The target was D-aminoacyl-tRNA deacylase, with this sequence: MRAVLQRVTRASVTVGDRVVGSIGPGICVLVGISQDDTKDDMEYIARKVLGLRVFNKDLDMWKASVQDAQLEVLCVSQFTLYGKTTKGMKPDFHSAMKSDTSRQFFDDFVALLGRLYCAEKIQTGEFGAMMQVALVNDGPVTLQLDSRKFSYDAKDPEQAAKDAAKLATKEQRRSKFDKVIPPSA

The starting binder was a nanobody (VHH), with this sequence: DVQLVESGGGLVQAGGSLRLSCAASGFTISKAAMYWGRQAPGKGREWVSDITATGGYTYYASSVKGRFTISRDNAKNTLYLQMNNLKPEDTALYYCVKVGNGAGGGPFVWGQGTQVTVSS

The site centered on a target helix running through Gln104, Asp107, Asp108, Val110, Ala111 and Arg115, and extended past Ala119 to a strand carrying Ile122, Gln123 and Thr124. The nanobody met it with all three CDR loops and some framework residues. Numbering is sequential along each chain and follows no antibody scheme.

Nothing was measured in an assay: every structure and every effect on binding is a model's prediction. Each round made one swap in the baseline, the best design up to that point.

Round 1 swapped binder Tyr35 to Asp in CDR1 and gave a large predicted loss. The tyrosine had only grazed target Ala119, yet the variant could not be placed reliably on the target. So faint a contact does not explain the result. The ring may have supported neighboring binder side chains, or a charge may have been costly in that spot.

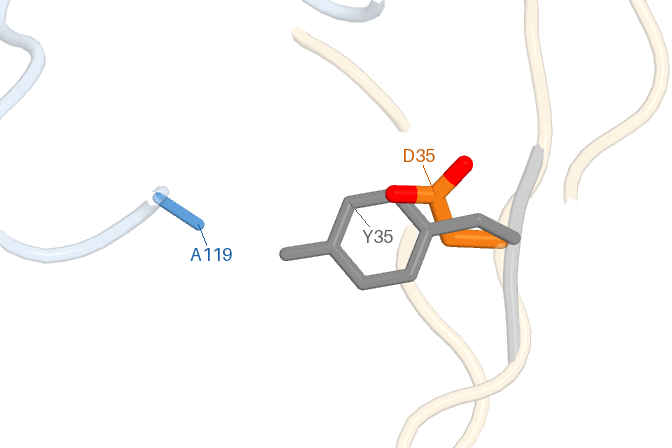
Tyr35 to Asp is overlaid on the baseline pose near target Ala119, with the old side chain in gray, the new one in orange and the target in blue. Here and below, any dashes link polar atoms that lie close in one sampled model; the text follows the consensus of the predictions, so the two can differ.

Round 2 changed Ala33 to Gly, also in CDR1, and was predicted to destabilize the complex severely. The alanine had rested against target Asp107 and Asp108, and with glycine no dependable binding mode emerged. Glycine removes a methyl group and frees the backbone, so the swap probably cost both snug packing and loop rigidity.

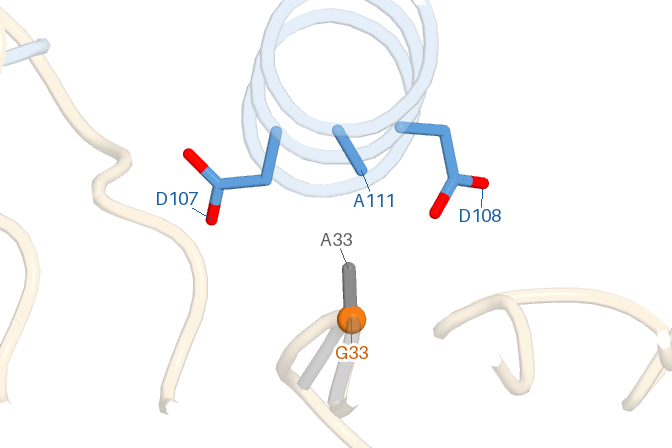
Ala33 to Gly is overlaid on the baseline pose beside target Asp107, Asp108 and Ala111.

In round 3, Ala53 to Thr in CDR2 was predicted to diminish binding sharply. Ala53 had lain against target Gln104 while its backbone formed a hydrogen bond to target Asp108. The threonine variant's placement was uncertain. A backbone hydrogen bond holds a loop close to its partner, which may have left too little room for a branched side chain.

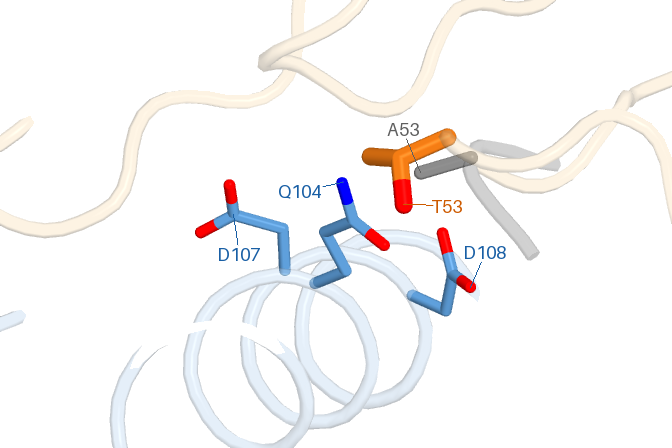
Ala53 to Thr is shown with target Gln104, Asp107 and Asp108.

Round 4 swapped Phe108 to Trp in CDR3, for a predicted gain. The phenylalanine had nestled among target Val110, Ala119 and Ile122. Tryptophan kept those contacts, reached target Ala111 and Gly114, and added hydrogen bonding to the backbone of Ala119 and Ile122. Its indole is larger than a phenyl ring and carries an NH donor, which likely suited a nonpolar hollow edged by exposed backbone. The Trp108 design became the baseline.

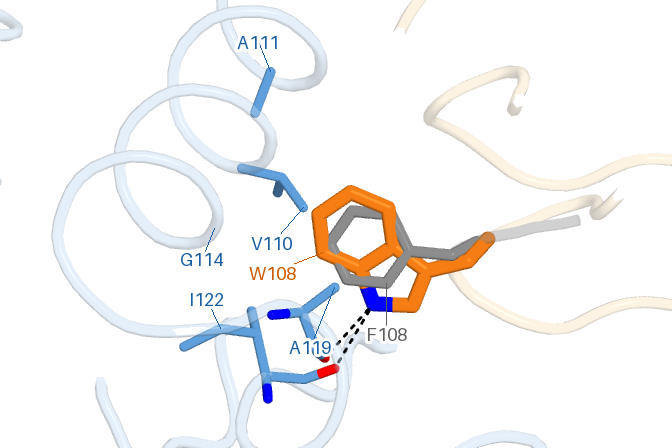
Phe108 to Trp is shown with target Val110, Ala111, Gly114, Ala119 and Ile122.

Round 5 returned to CDR2 with Ala53 to Asn, and the predicted loss was large. Where alanine had fitted against target Gln104 and Asp108, asparagine gave no trustworthy complex. An amide can hydrogen bond with such polar neighbors, but only if it fits. Together with the threonine result, this suggested that space was the limit at position 53.

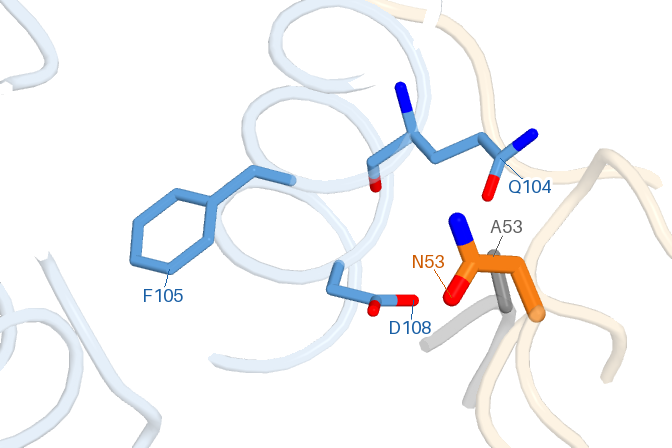
Ala53 to Asn is overlaid on the baseline pose beside target Gln104, Phe105 and Asp108.

In round 6, Tyr59 to Arg in CDR2 was predicted to destabilize the complex greatly. The tyrosine had leaned on target Arg115, and the variant found no convincing position on the target. An aromatic ring offers arginine a flat surface to lie along, whereas a second arginine plausibly removed that surface and brought like charges together.

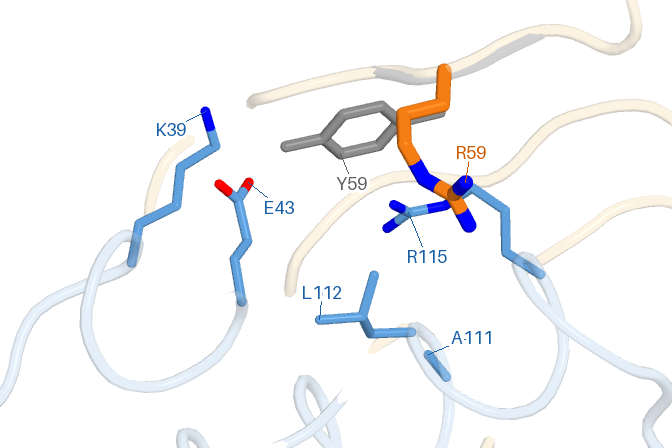
Tyr59 to Arg is overlaid on the baseline pose with target Lys39, Glu43, Ala111, Leu112 and Arg115.

Round 7 tried Lys31 to Val in CDR1 and produced a steep predicted loss. The lysine had made only glancing contact with target Gln104, but the valine variant could not be docked with confidence. The contacts leave this unexplained, although a branched, nonpolar residue might have altered the shape of the loop.

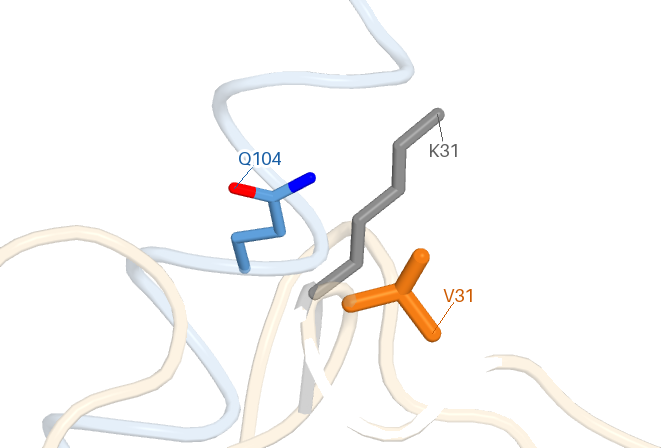
Lys31 to Val is overlaid on the baseline pose next to target Gln104.

Asp50 to Gln, the CDR2 swap of round 8, was predicted to diminish binding by a wide margin. The aspartate had formed a salt bridge with target Arg115, and without it the modelled complex was unreliable. Glutamine can still accept a hydrogen bond, but it is neutral and longer, so the position probably needed a negative charge at the proper distance.

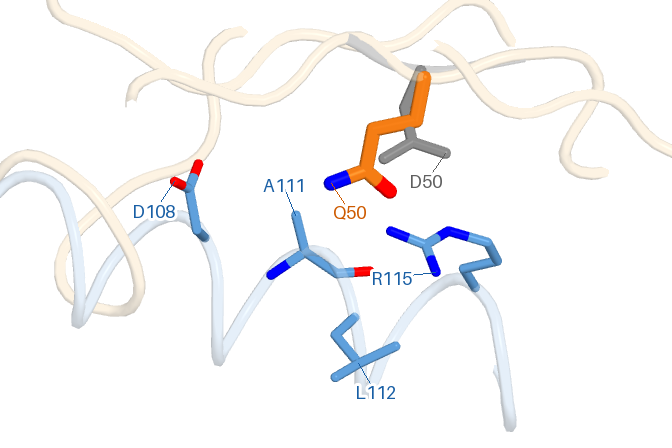
Asp50 to Gln is overlaid on the baseline pose with target Asp108, Ala111, Leu112 and Arg115.

Round 9 swapped binder Tyr59 to Trp, with a large predicted loss. Tyrosine's packing against target Arg115 gave way to an arrangement too uncertain to interpret. Being aromatic was evidently not enough here. The bulkier indole may not have fitted, or tyrosine's hydroxyl may have mattered.

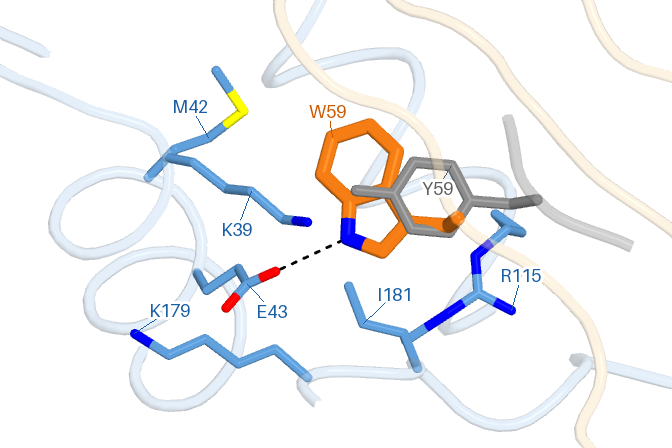
Tyr59 to Trp is shown with target residues including Lys39, Met42, Glu43 and Arg115.

In round 10, Tyr57 to Leu in CDR2 was predicted to boost binding. Both side chains lay against target Lys39, on another helix, so the contacts gave no clear reason for the difference. The smaller leucine may simply have sat more comfortably beside the lysine's long chain. Leu57 joined Trp108 in the baseline.

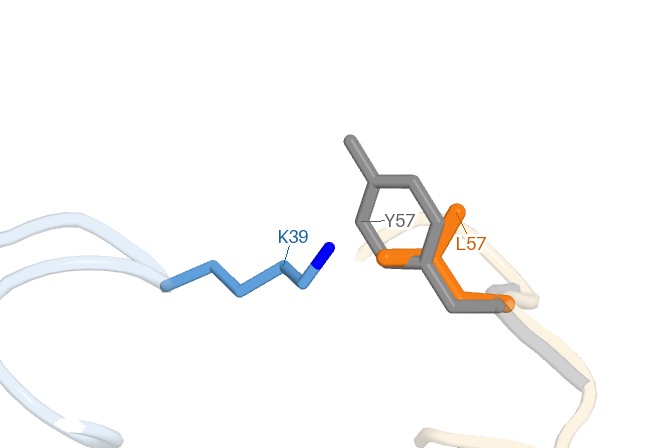
Tyr57 to Leu is shown beside target Lys39.

Round 11 changed the same position again, Leu57 to Asp, and was predicted to stabilize the complex further. Leucine had offered target Lys39 only nonpolar contact, while aspartate formed a salt bridge with it. Lysine has a hydrocarbon stem and a charged tip, and the order of aspartate over leucine over tyrosine suggested that a compact residue pairing with the tip suited it best. Asp57 was carried forward with Trp108.

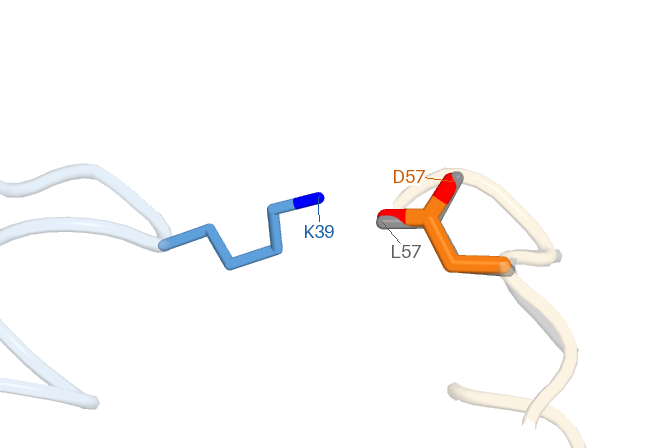
Leu57 to Asp is shown beside target Lys39.

Round 12 swapped Trp108 to Val in CDR3 and brought a heavy predicted loss. Tryptophan had spanned the target surface from Val110 to Ile122, and the valine variant had no well-defined placement. Valine is hydrophobic, but it is short and its side chain cannot hydrogen bond. With phenylalanine also trailing tryptophan, the position appeared to reward filling the hollow and reaching the target backbone.

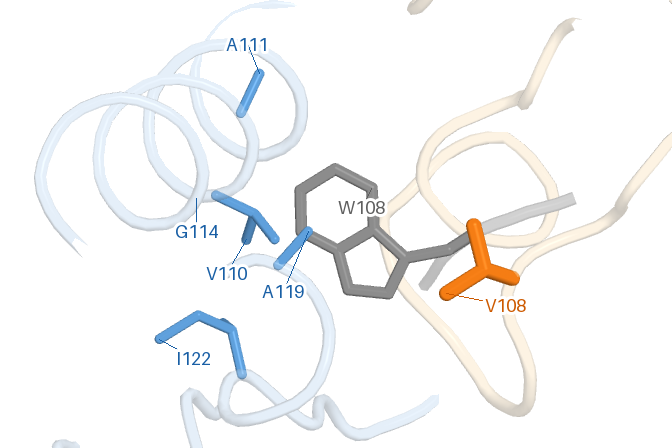
Trp108 to Val is shown with target Val110, Ala111, Gly114, Ala119 and Ile122.

In round 13, Thr54 to Lys in CDR2 left predicted binding essentially unchanged. Threonine had touched target Gln104 and hydrogen bonded to target Asp108 through both its side chain and its backbone. Lysine kept only the backbone bond. Perhaps the threonine side chain contributed little, or a positive charge near the acidic stretch of helix made up the difference. The baseline kept Thr54.

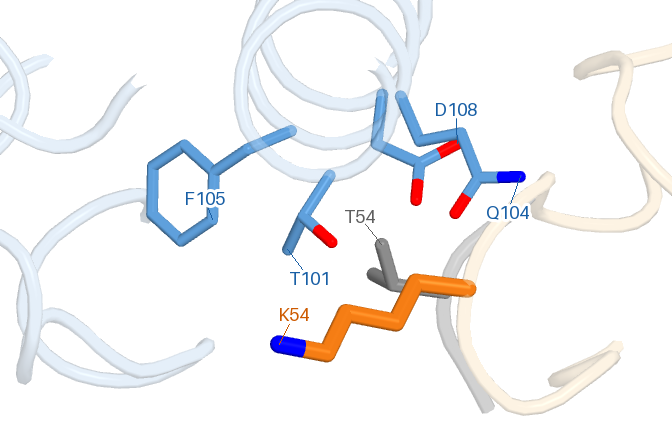
Thr54 to Lys is shown with target Thr101, Gln104, Phe105 and Asp108.

Round 14 tried Gly100 to Met in CDR3, which was predicted to diminish binding. Glycine had just brushed target Asp107, and methionine found no consistent partner. Elsewhere, binder Asn101 gained contact with target Phe127, as did binder Trp110 with target Ala119, but new contacts need not mean a better design. Glycine may have allowed a loop shape that methionine strained.

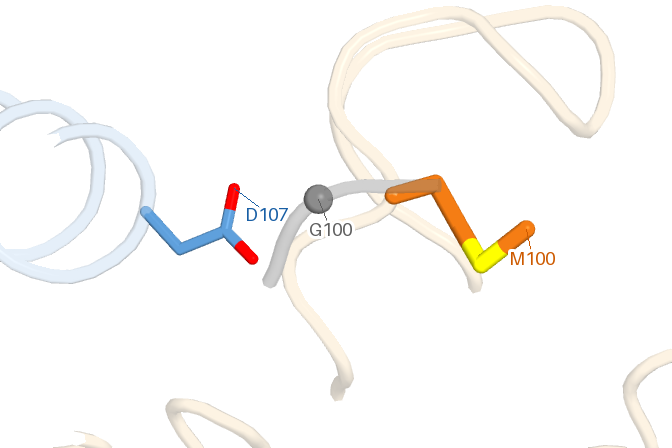
Gly100 to Met is shown near target Asp107.

Round 15 swapped binder Tyr59 to Glu and was predicted to destabilize the complex markedly. Glutamate could in principle have paired with target Arg115, against which the tyrosine had rested, but no credible binding mode resulted. Since arginine, tryptophan and glutamate all fared badly, tyrosine's particular size and shape probably mattered more than either charge.

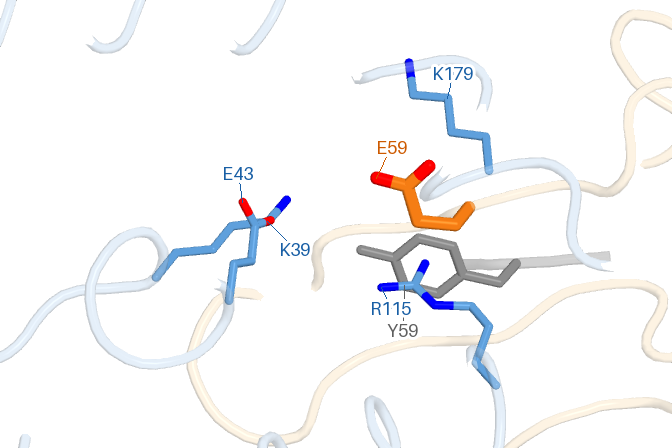
Tyr59 to Glu is shown with target Lys39, Glu43, Arg115 and Lys179.

The best design of the series combined Tyr57 to Asp with Phe108 to Trp. It showed a large predicted gain over the start, and its interface was modelled with confidence. Its sequence was: DVQLVESGGGLVQAGGSLRLSCAASGFTISKAAMYWGRQAPGKGREWVSDITATGGDTYYASSVKGRFTISRDNAKNTLYLQMNNLKPEDTALYYCVKVGNGAGGGPWVWGQGTQVTVSS

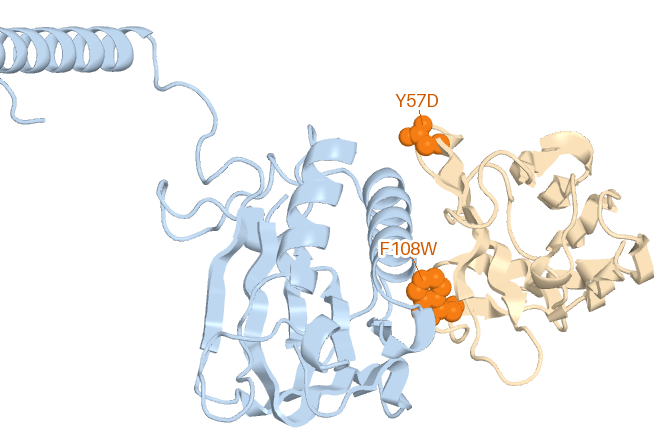
The final complex is shown with the target in pale blue, the binder in pale orange, and the changed side chains, Asp57 and Trp108, as orange spheres.

For this target, the predictions favor a binder that fills the nonpolar patch and pairs with the nearby positive charges. Binder position 108 is best served by tryptophan, which covers target Val110, Ala111, Gly114, Ala119 and Ile122 and hydrogen bonds to the backbone there. Binder Val99 and Pro107 extend that packing, though neither was varied. Aspartate is favored at binder positions 50 and 57, opposite target Arg115 and Lys39 respectively. Tyrosine is favored at position 59, where it lies against Arg115, as does the untested framework residue Trp47.

Against target Gln104, Asp107 and Asp108, the predictions favor a close fit, with alanine at binder positions 33 and 53 and the CDR2 backbone hydrogen bonded to Asp108. Binder position 54 tolerates lysine as well as threonine. The swaps to avoid in the binder are glycine at 33, larger side chains at 53, a neutral amide at 50, a charged or bulkier residue at 59 and a small one at 108. The predictions also favor keeping binder Lys31, Tyr35 and Gly100, each of which hardly met the target yet suffered a predicted loss with the one replacement tried.